# Mutating a nanobody against a DUF1830 protein from Nodosilinea

The surface covered by this nanobody combines several β-strands, a helical stretch and neighbouring loops. It belongs to a DUF1830 domain-containing protein from Nodosilinea.

Target sequence: MAYILSLLATESPTKSTPPLLCYHINDTCTTQIVRVMRASVCHFERIIFAGERILFEAFPDSYLEISSSLLGETLTSQIACRLLQVSEWAEA

Starting nanobody: EVQLVESGGGQVETGGSLRLSCQASGSVSSIDFMAWFRQRPGKEREFVATIFMDDGETTYGSSVKGRFTISRDNAKSTVYLQMNSLKPEDTAVYYCYAYYNSRPSWGQGTQVTVSS

Predicted structure:
């Protein structure tokens, strides 16, 4: 299953850099909660089941926060959205 | 492996229309989504439109929403970008893109020039 999430500008004032198109797939066996964060503000949140993927826009200074539960513990990681962009700079 | 060949670029007047085509070959059944990117003069490459190959869901960059339409043929091997109401700011090299097996594949690009 695929989700397309567009970050609509909620009056994001005149950013000099266009948003990036980013991709994330839950290739684990656990359900994930993903959040696109910017300056500690959550811009959207989504539950991503195992095997699901999202395609989303994010400003270059955003990060994706990924949370999952394993054995009663919540495990959270963060990855800069620049590292999730689908465009590849100068490859082959 | 997936190979991509763009066509349909050219010169058009402001307010005009063009349709770009991208033919994919090789492991086309493994493609997750296809997209168009563009690189305007002096700018970094930017996203224009995407289409998922399984359900046909699309999204667009804000500067082109309402003017550009991404679509695909029934065989899912050719993707189109219909560009309407073109502006000089749309002048760029347009790149076809496919994402398969967690790897990007890029076309060589086709030039679109919008004259005032």
């Amino acid at each position: 299953m695929a989700y397309i999430l567009s970050l609509l500008a909620t009056e994001s004032p005149t950013k000099s850099t266009p948003p990036l198109l980013c991709y994330h797939i839950n290739d684990t066996c656990t359900t994930q909660i993903v959040r696109v964060m910017r300056a500690s503000v959550c811009h959207f949140e989504r539950i991503i089941f195992a095997g699901e993927r999202i395609l989303f826009e994010a400003f270059p200074d955003s990060y994706l926060e990924i949370s999952s539960s394993l054995l009663g513990e919540t495990l959270t990681s963060q990855i800069a959205c620049r590292l999730l962009q689908v465009s590849e700079w100068a490859e082959a | 492996e997936v190979q991509l060949v763009e066509s349909g670029g050219g010169q058009v007047e402001t307010g005009g229309s063009l349709r770009l085509s991208c033919q994919a070959s090789g492991s086309v059944s493994s493609i997750d989504f296809m997209a168009w990117f563009r690189q305007r003069p002096g700018k970094e490459r930017e996203f224009v439109a995407t289409i998922f190959m399984d359900d046909g869901e699309t999204t667009y960059g804000s500067s082109v929403k309402g003017r550009f339409t991404i679509s695909r043929d029934n065989a899912k091997s050719t993707v189109y970008l219909q560009m309407n109401s073109l502006k000089p700011e749309d002048t760029a090299v347009y790149y076809c893109y496919a994402y398969y097996n967690s790897r990007p594949s890029w076309g060589q690009g086709t030039q679109v020039t919008v004259s005032s």

Every structure and binding effect described here was computed, not measured. Residues are numbered sequentially along each chain, without an antibody numbering scheme. Each variant was built on and compared with the reference, the best design up to that point. The first reference was the starting nanobody, which had no reliably modelled pose.

## D54→S

Replacing the CDR2 aspartate with serine left predicted affinity essentially unchanged. The binding mode was uncertain with or without the charge, and the mutation was not kept.

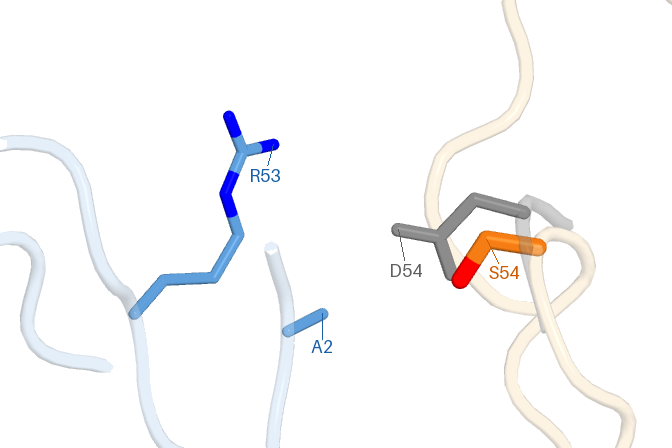
D54→S is shown with target A2 and R53, with the old side chain gray, the new one orange and target residues blue. Dashes in these pictures mark polar contacts in a single prediction; the text goes by what most predictions agree on, which may be fewer bonds.

## F33→L and Y99→S

These mutations, in CDR1 and CDR3 respectively, were together predicted to weaken binding. Both removed aromatic rings, but without a dependable pose the loss could not be traced to contacts. The pair was dropped.

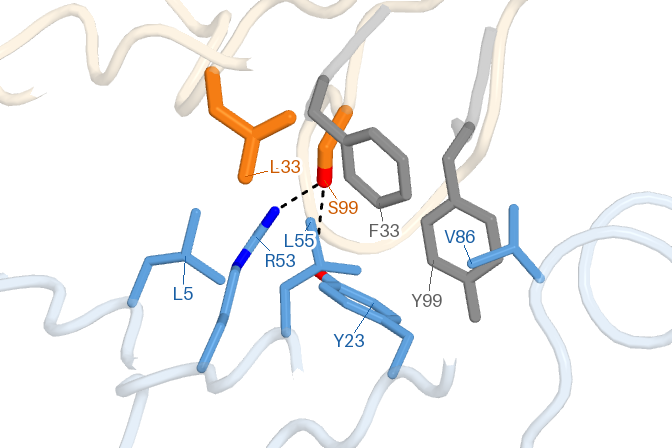
F33→L and Y99→S are shown with target L5, Y23, R53, L55 and V86.

## F33→L

With leucine at position 33 as the only change, predicted affinity was lower. The pose remained unresolved, although the result suggested that this position preferred a larger or aromatic side chain. F33 stayed.

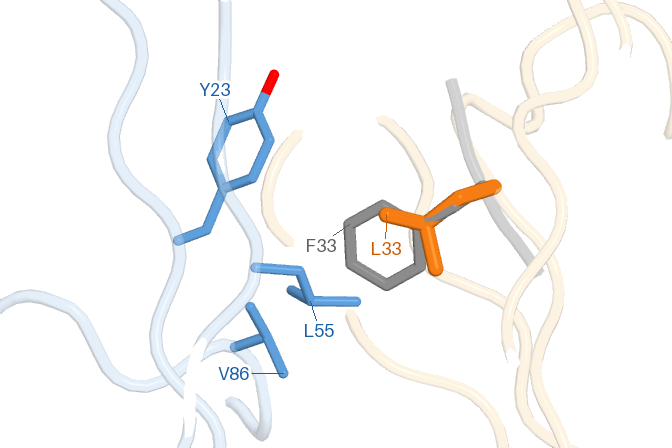
F33→L is shown with target Y23, L55 and V86.

## Y97→F

Removing the hydroxyl from this CDR3 tyrosine made little difference to predicted binding. The phenylalanine rested against target V86, but the reference offered no trustworthy pose for comparison. The mutation was not adopted here.

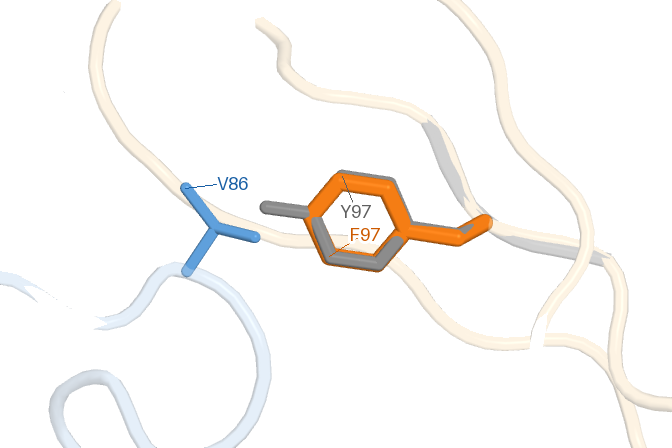
Y97→F is shown with target V86, with the old binder laid onto the new pose.

## T59→M

Methionine at this CDR2 position was predicted to strengthen binding. Where placement had been uncertain, M59 now lay against target I4, L5 and S6 and the strand residues L55, F56 and E57. Its long, flexible side chain probably reached nonpolar surface that threonine could not. This variant became the reference.

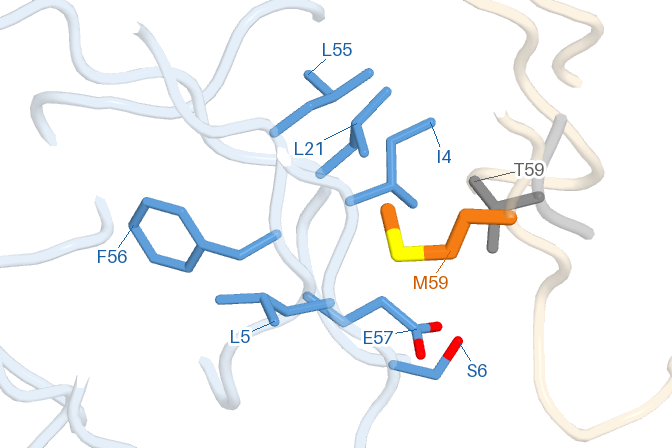
T59→M is shown with target I4, L5, S6, L21, L55, F56 and E57.

## D32→S

Predicted affinity was lower with serine at this CDR1 position. D32 had formed a salt bridge with target R53 and a hydrogen bond to target Y23, whereas the variant could not be placed with confidence. The carboxylate may have helped orient the loop, and it was retained.

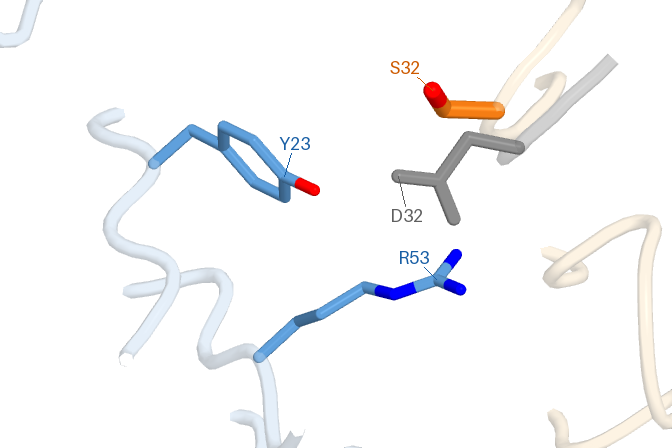
D32→S is shown with target Y23 and R53.

## F33→W and F52→L

This pair, in CDR1 and CDR2, gave higher predicted affinity. F33 had touched target Y23, L55 and V86; the broader W33 kept L55 and V86 and exchanged Y23 for Y3 and L21. Position 52 moved from target A2, I4 and L55 to Y3 and L5. Binder D32 also left target Y23 and R53, meeting M1 and hydrogen-bonding to Y3.

Tryptophan plausibly covered the hydrophobic strands better, but this variant could not separate the two mutations. Both entered the reference.

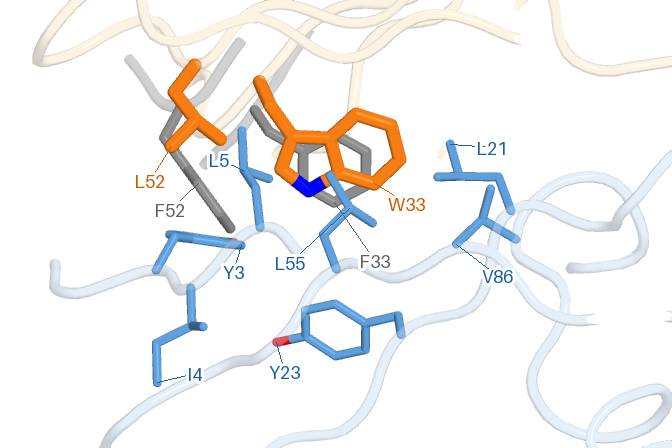
F33→W and F52→L are shown with target Y3, I4, L5, L21, Y23, L55 and V86.

## D32→Y

Tyrosine at position 32 was predicted to weaken binding sharply. The aspartate's contact with target M1 and hydrogen bond to target Y3 gave way to an uncertain pose. Since this reference had no D32 salt bridge, the small carboxylate seemed useful beyond that pairing. D32 stayed.

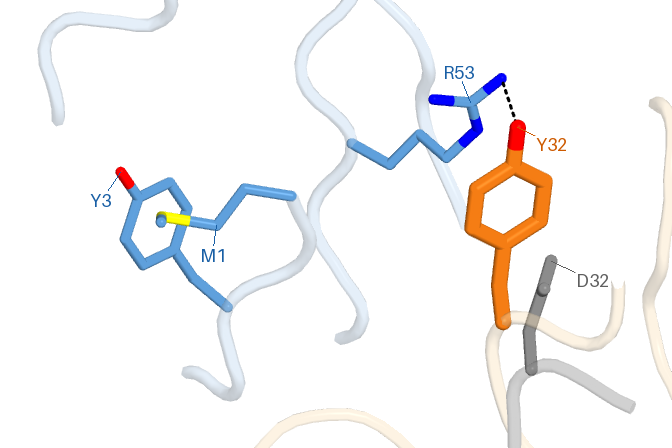
D32→Y is shown with target M1, Y3 and R53.

## Y97→F

On the reference carrying W33, L52 and M59, this mutation gave much higher predicted affinity. Y97 had touched target V86 and hydrogen-bonded to its backbone. F97 gave up that bond but contacted both V86 and W89, suggesting that a wholly nonpolar ring fitted better there.

Elsewhere, binder D32 left target M1 and Y3 to regain its salt bridge with R53, and binder M59 picked up target E57. Binder E44 came near the similarly charged target E88. The variant became the reference, showing that a mutation with little effect in one background could matter in another.

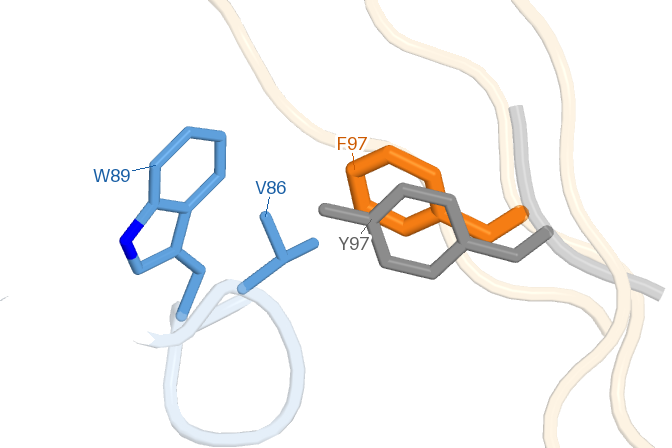
Y97→F is shown with target V86 and W89.

## D32→Y

Repeated on the new reference, this substitution lowered predicted affinity. Y32 leaned against target Y3 but could not replace the salt bridge to target R53, and binder P104 lost contact with target E91. Added aromatic contact apparently did not compensate for the carboxylate, so the variant was discarded.

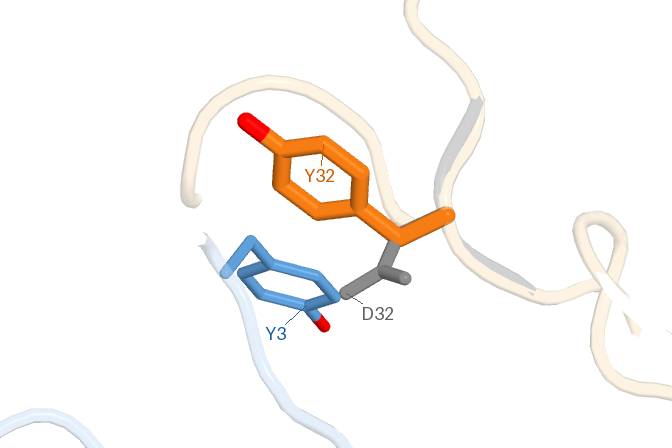
D32→Y is shown with target Y3, with the old binder laid onto the new pose.

## F97→V

Predicted affinity was far lower with valine at position 97. F97 had spanned target V86 and W89, whereas V97 made no lasting contact, and binder P104 lost target A92. Valine was hydrophobic but probably too short. F97 remained.

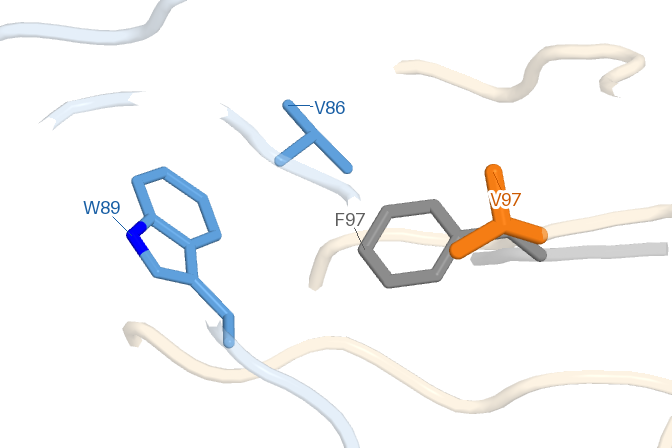
F97→V is shown with target V86 and W89.

## P104→I

This CDR3 mutation was predicted to weaken binding. P104 had nestled against target W89, E91 and A92, with a backbone-to-backbone hydrogen bond to A92. I104 touched W89, A90 and E91 but lost A92 and the bond. Binder R103 also lost target A92, and binder M59 lost target E57. Proline's rigidity may have held the loop against the target's C-terminus, and it was kept.

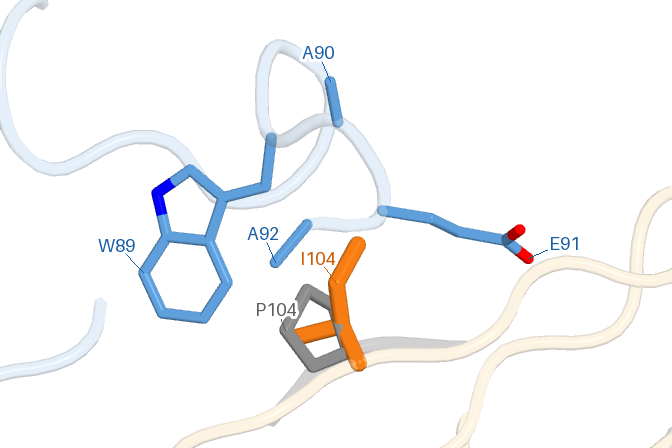
P104→I is shown with target W89, A90, E91 and A92.

## L52→F and M59→T

Restoring both original CDR2 residues greatly reduced predicted affinity. L52 had no persistent contact in the reference, while F52 reached target A2, I4 and L55. Position 59 exchanged target F56 and E57 for I4 alone. The loop may have drifted toward the target's N-terminal segment, though this variant could not assign the loss to either mutation. Neither was kept.

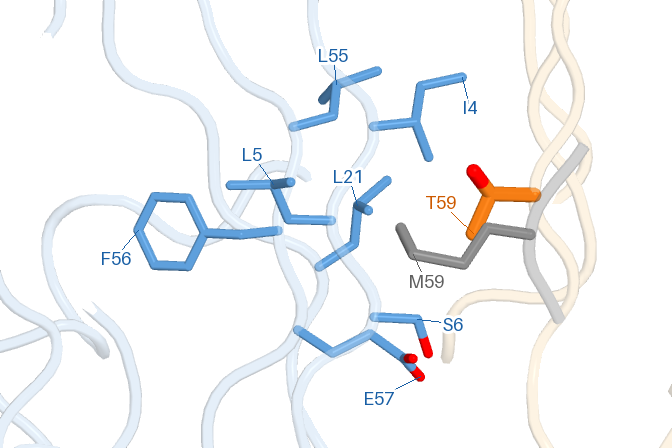
M59→T is shown with target I4, L5, S6, L21, L55, F56 and E57.

## E57→Y and P104→N

Together, these CDR2 and CDR3 mutations were predicted to weaken binding substantially. Binder E57 had made no consistent contact, and its replacement touched target I4. N104 retained only target W89, losing E91, A92 and the backbone hydrogen bond. That loss echoed P104→I, although Y57 may also have contributed. The reference was unchanged.

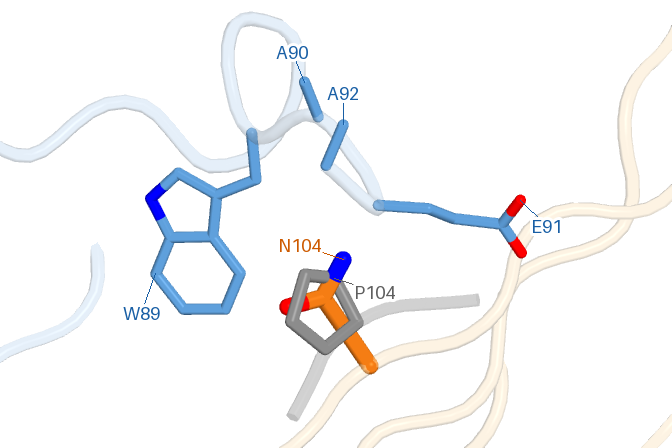
P104→N is shown with target W89, A90, E91 and A92.

## L52→F

On its own, this reversion gave much lower predicted affinity. Unlike L52, F52 engaged target Y3, L5 and L55, but binder M59 lost target F56 and E57. The ring probably drew CDR2 into a less favorable position, so leucine was retained despite touching less of the target.

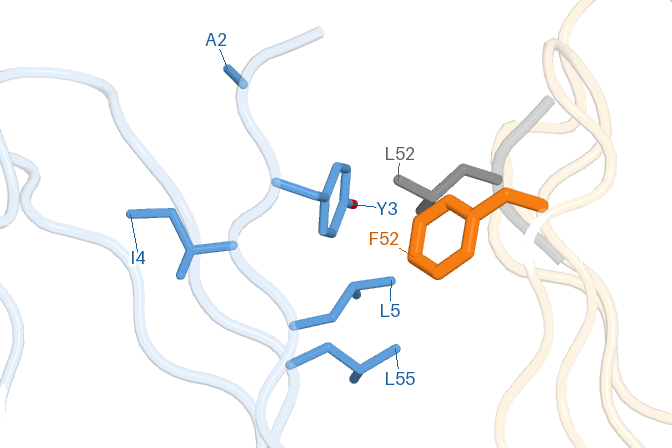
L52→F is shown with target A2, Y3, I4, L5 and L55.

## T50→I and F97→W

Predicted affinity fell steeply with this CDR2 and CDR3 pair. T50 had contacted target L55, and F97 target V86 and W89, but the variant had no well-defined pose. Either larger side chain might have crowded the interface. Both mutations were dropped.

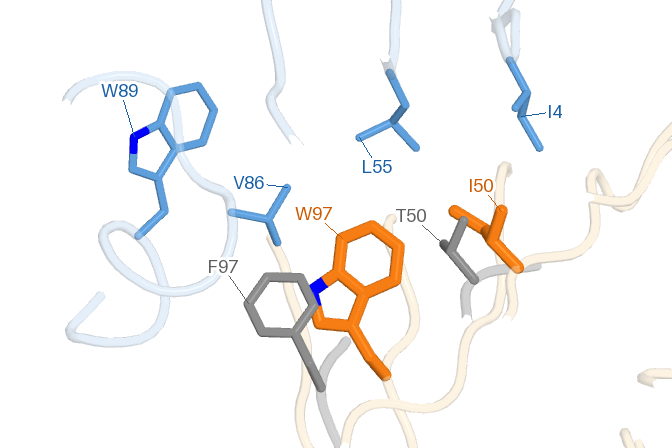
T50→I and F97→W are shown with target I4, L55, V86 and W89.

## Y99→D

Aspartate at this CDR3 position was predicted to weaken binding markedly. Y99 had touched target Y23 and W89, while D99 kept only W89. The pose shifted, separating binder R103 from target A92 and binder P104 from target E91. A short, charged side chain was probably a poor substitute between aromatic neighbours, and Y99 stayed.

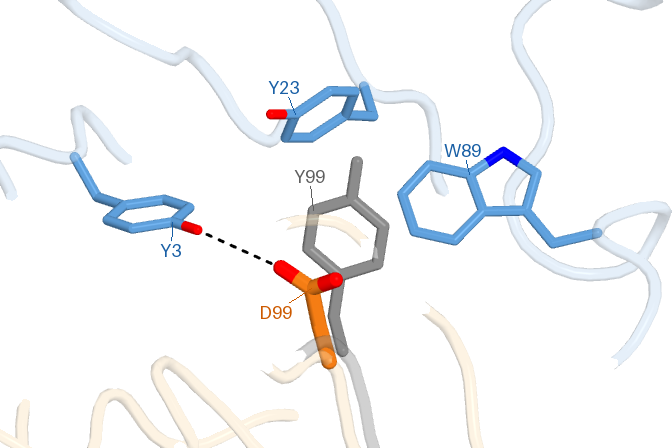
Y99→D is shown with target Y3, Y23 and W89.

## The final design

The best design carried F33→W, F52→L, T59→M and Y97→F. Its predicted affinity was far higher than that of the starting nanobody, and its interface was modelled with confidence.

Final nanobody: EVQLVESGGGQVETGGSLRLSCQASGSVSSIDWMAWFRQRPGKEREFVATILMDDGETMYGSSVKGRFTISRDNAKSTVYLQMNSLKPEDTAVYYCFAYYNSRPSWGQGTQVTVSS

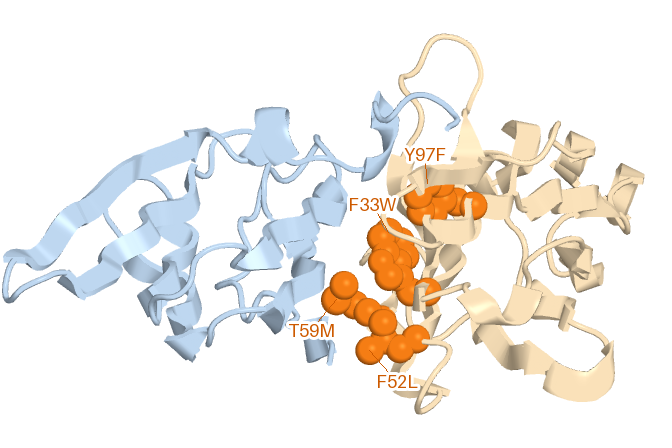
The final complex is shown with the target pale blue, the binder pale orange and side chains that differ from the start as orange spheres.

## What this target wants from a binder

The predictions favored aromatic side chains over the target's hydrophobic surface. Binder W33 covered target L21, Y23, L55 and V86, although tryptophan was never introduced alone. F97 bridged target V86 and W89, and Y99 bridged target Y23 and W89. Framework residues F37, F47 and W106 extended this surface but were not varied.

Around that core, the models preferred a long, nonpolar M59 against target F56 and E57, an acidic D32 opposite target R53, and proline at 104, whose backbone bonded to target A92. The like-charge pairing of binder E44 with target E88 remained untested.

The predictions argued against shrinking the aromatic residues at binder positions 33, 97 and 99, or replacing D32 or P104. Once W33, L52 and M59 were present, they also disfavored a hydroxyl at 97. Finally, they favored leucine over phenylalanine at 52, where extra contact with the target's N-terminal segment came with weaker predicted binding.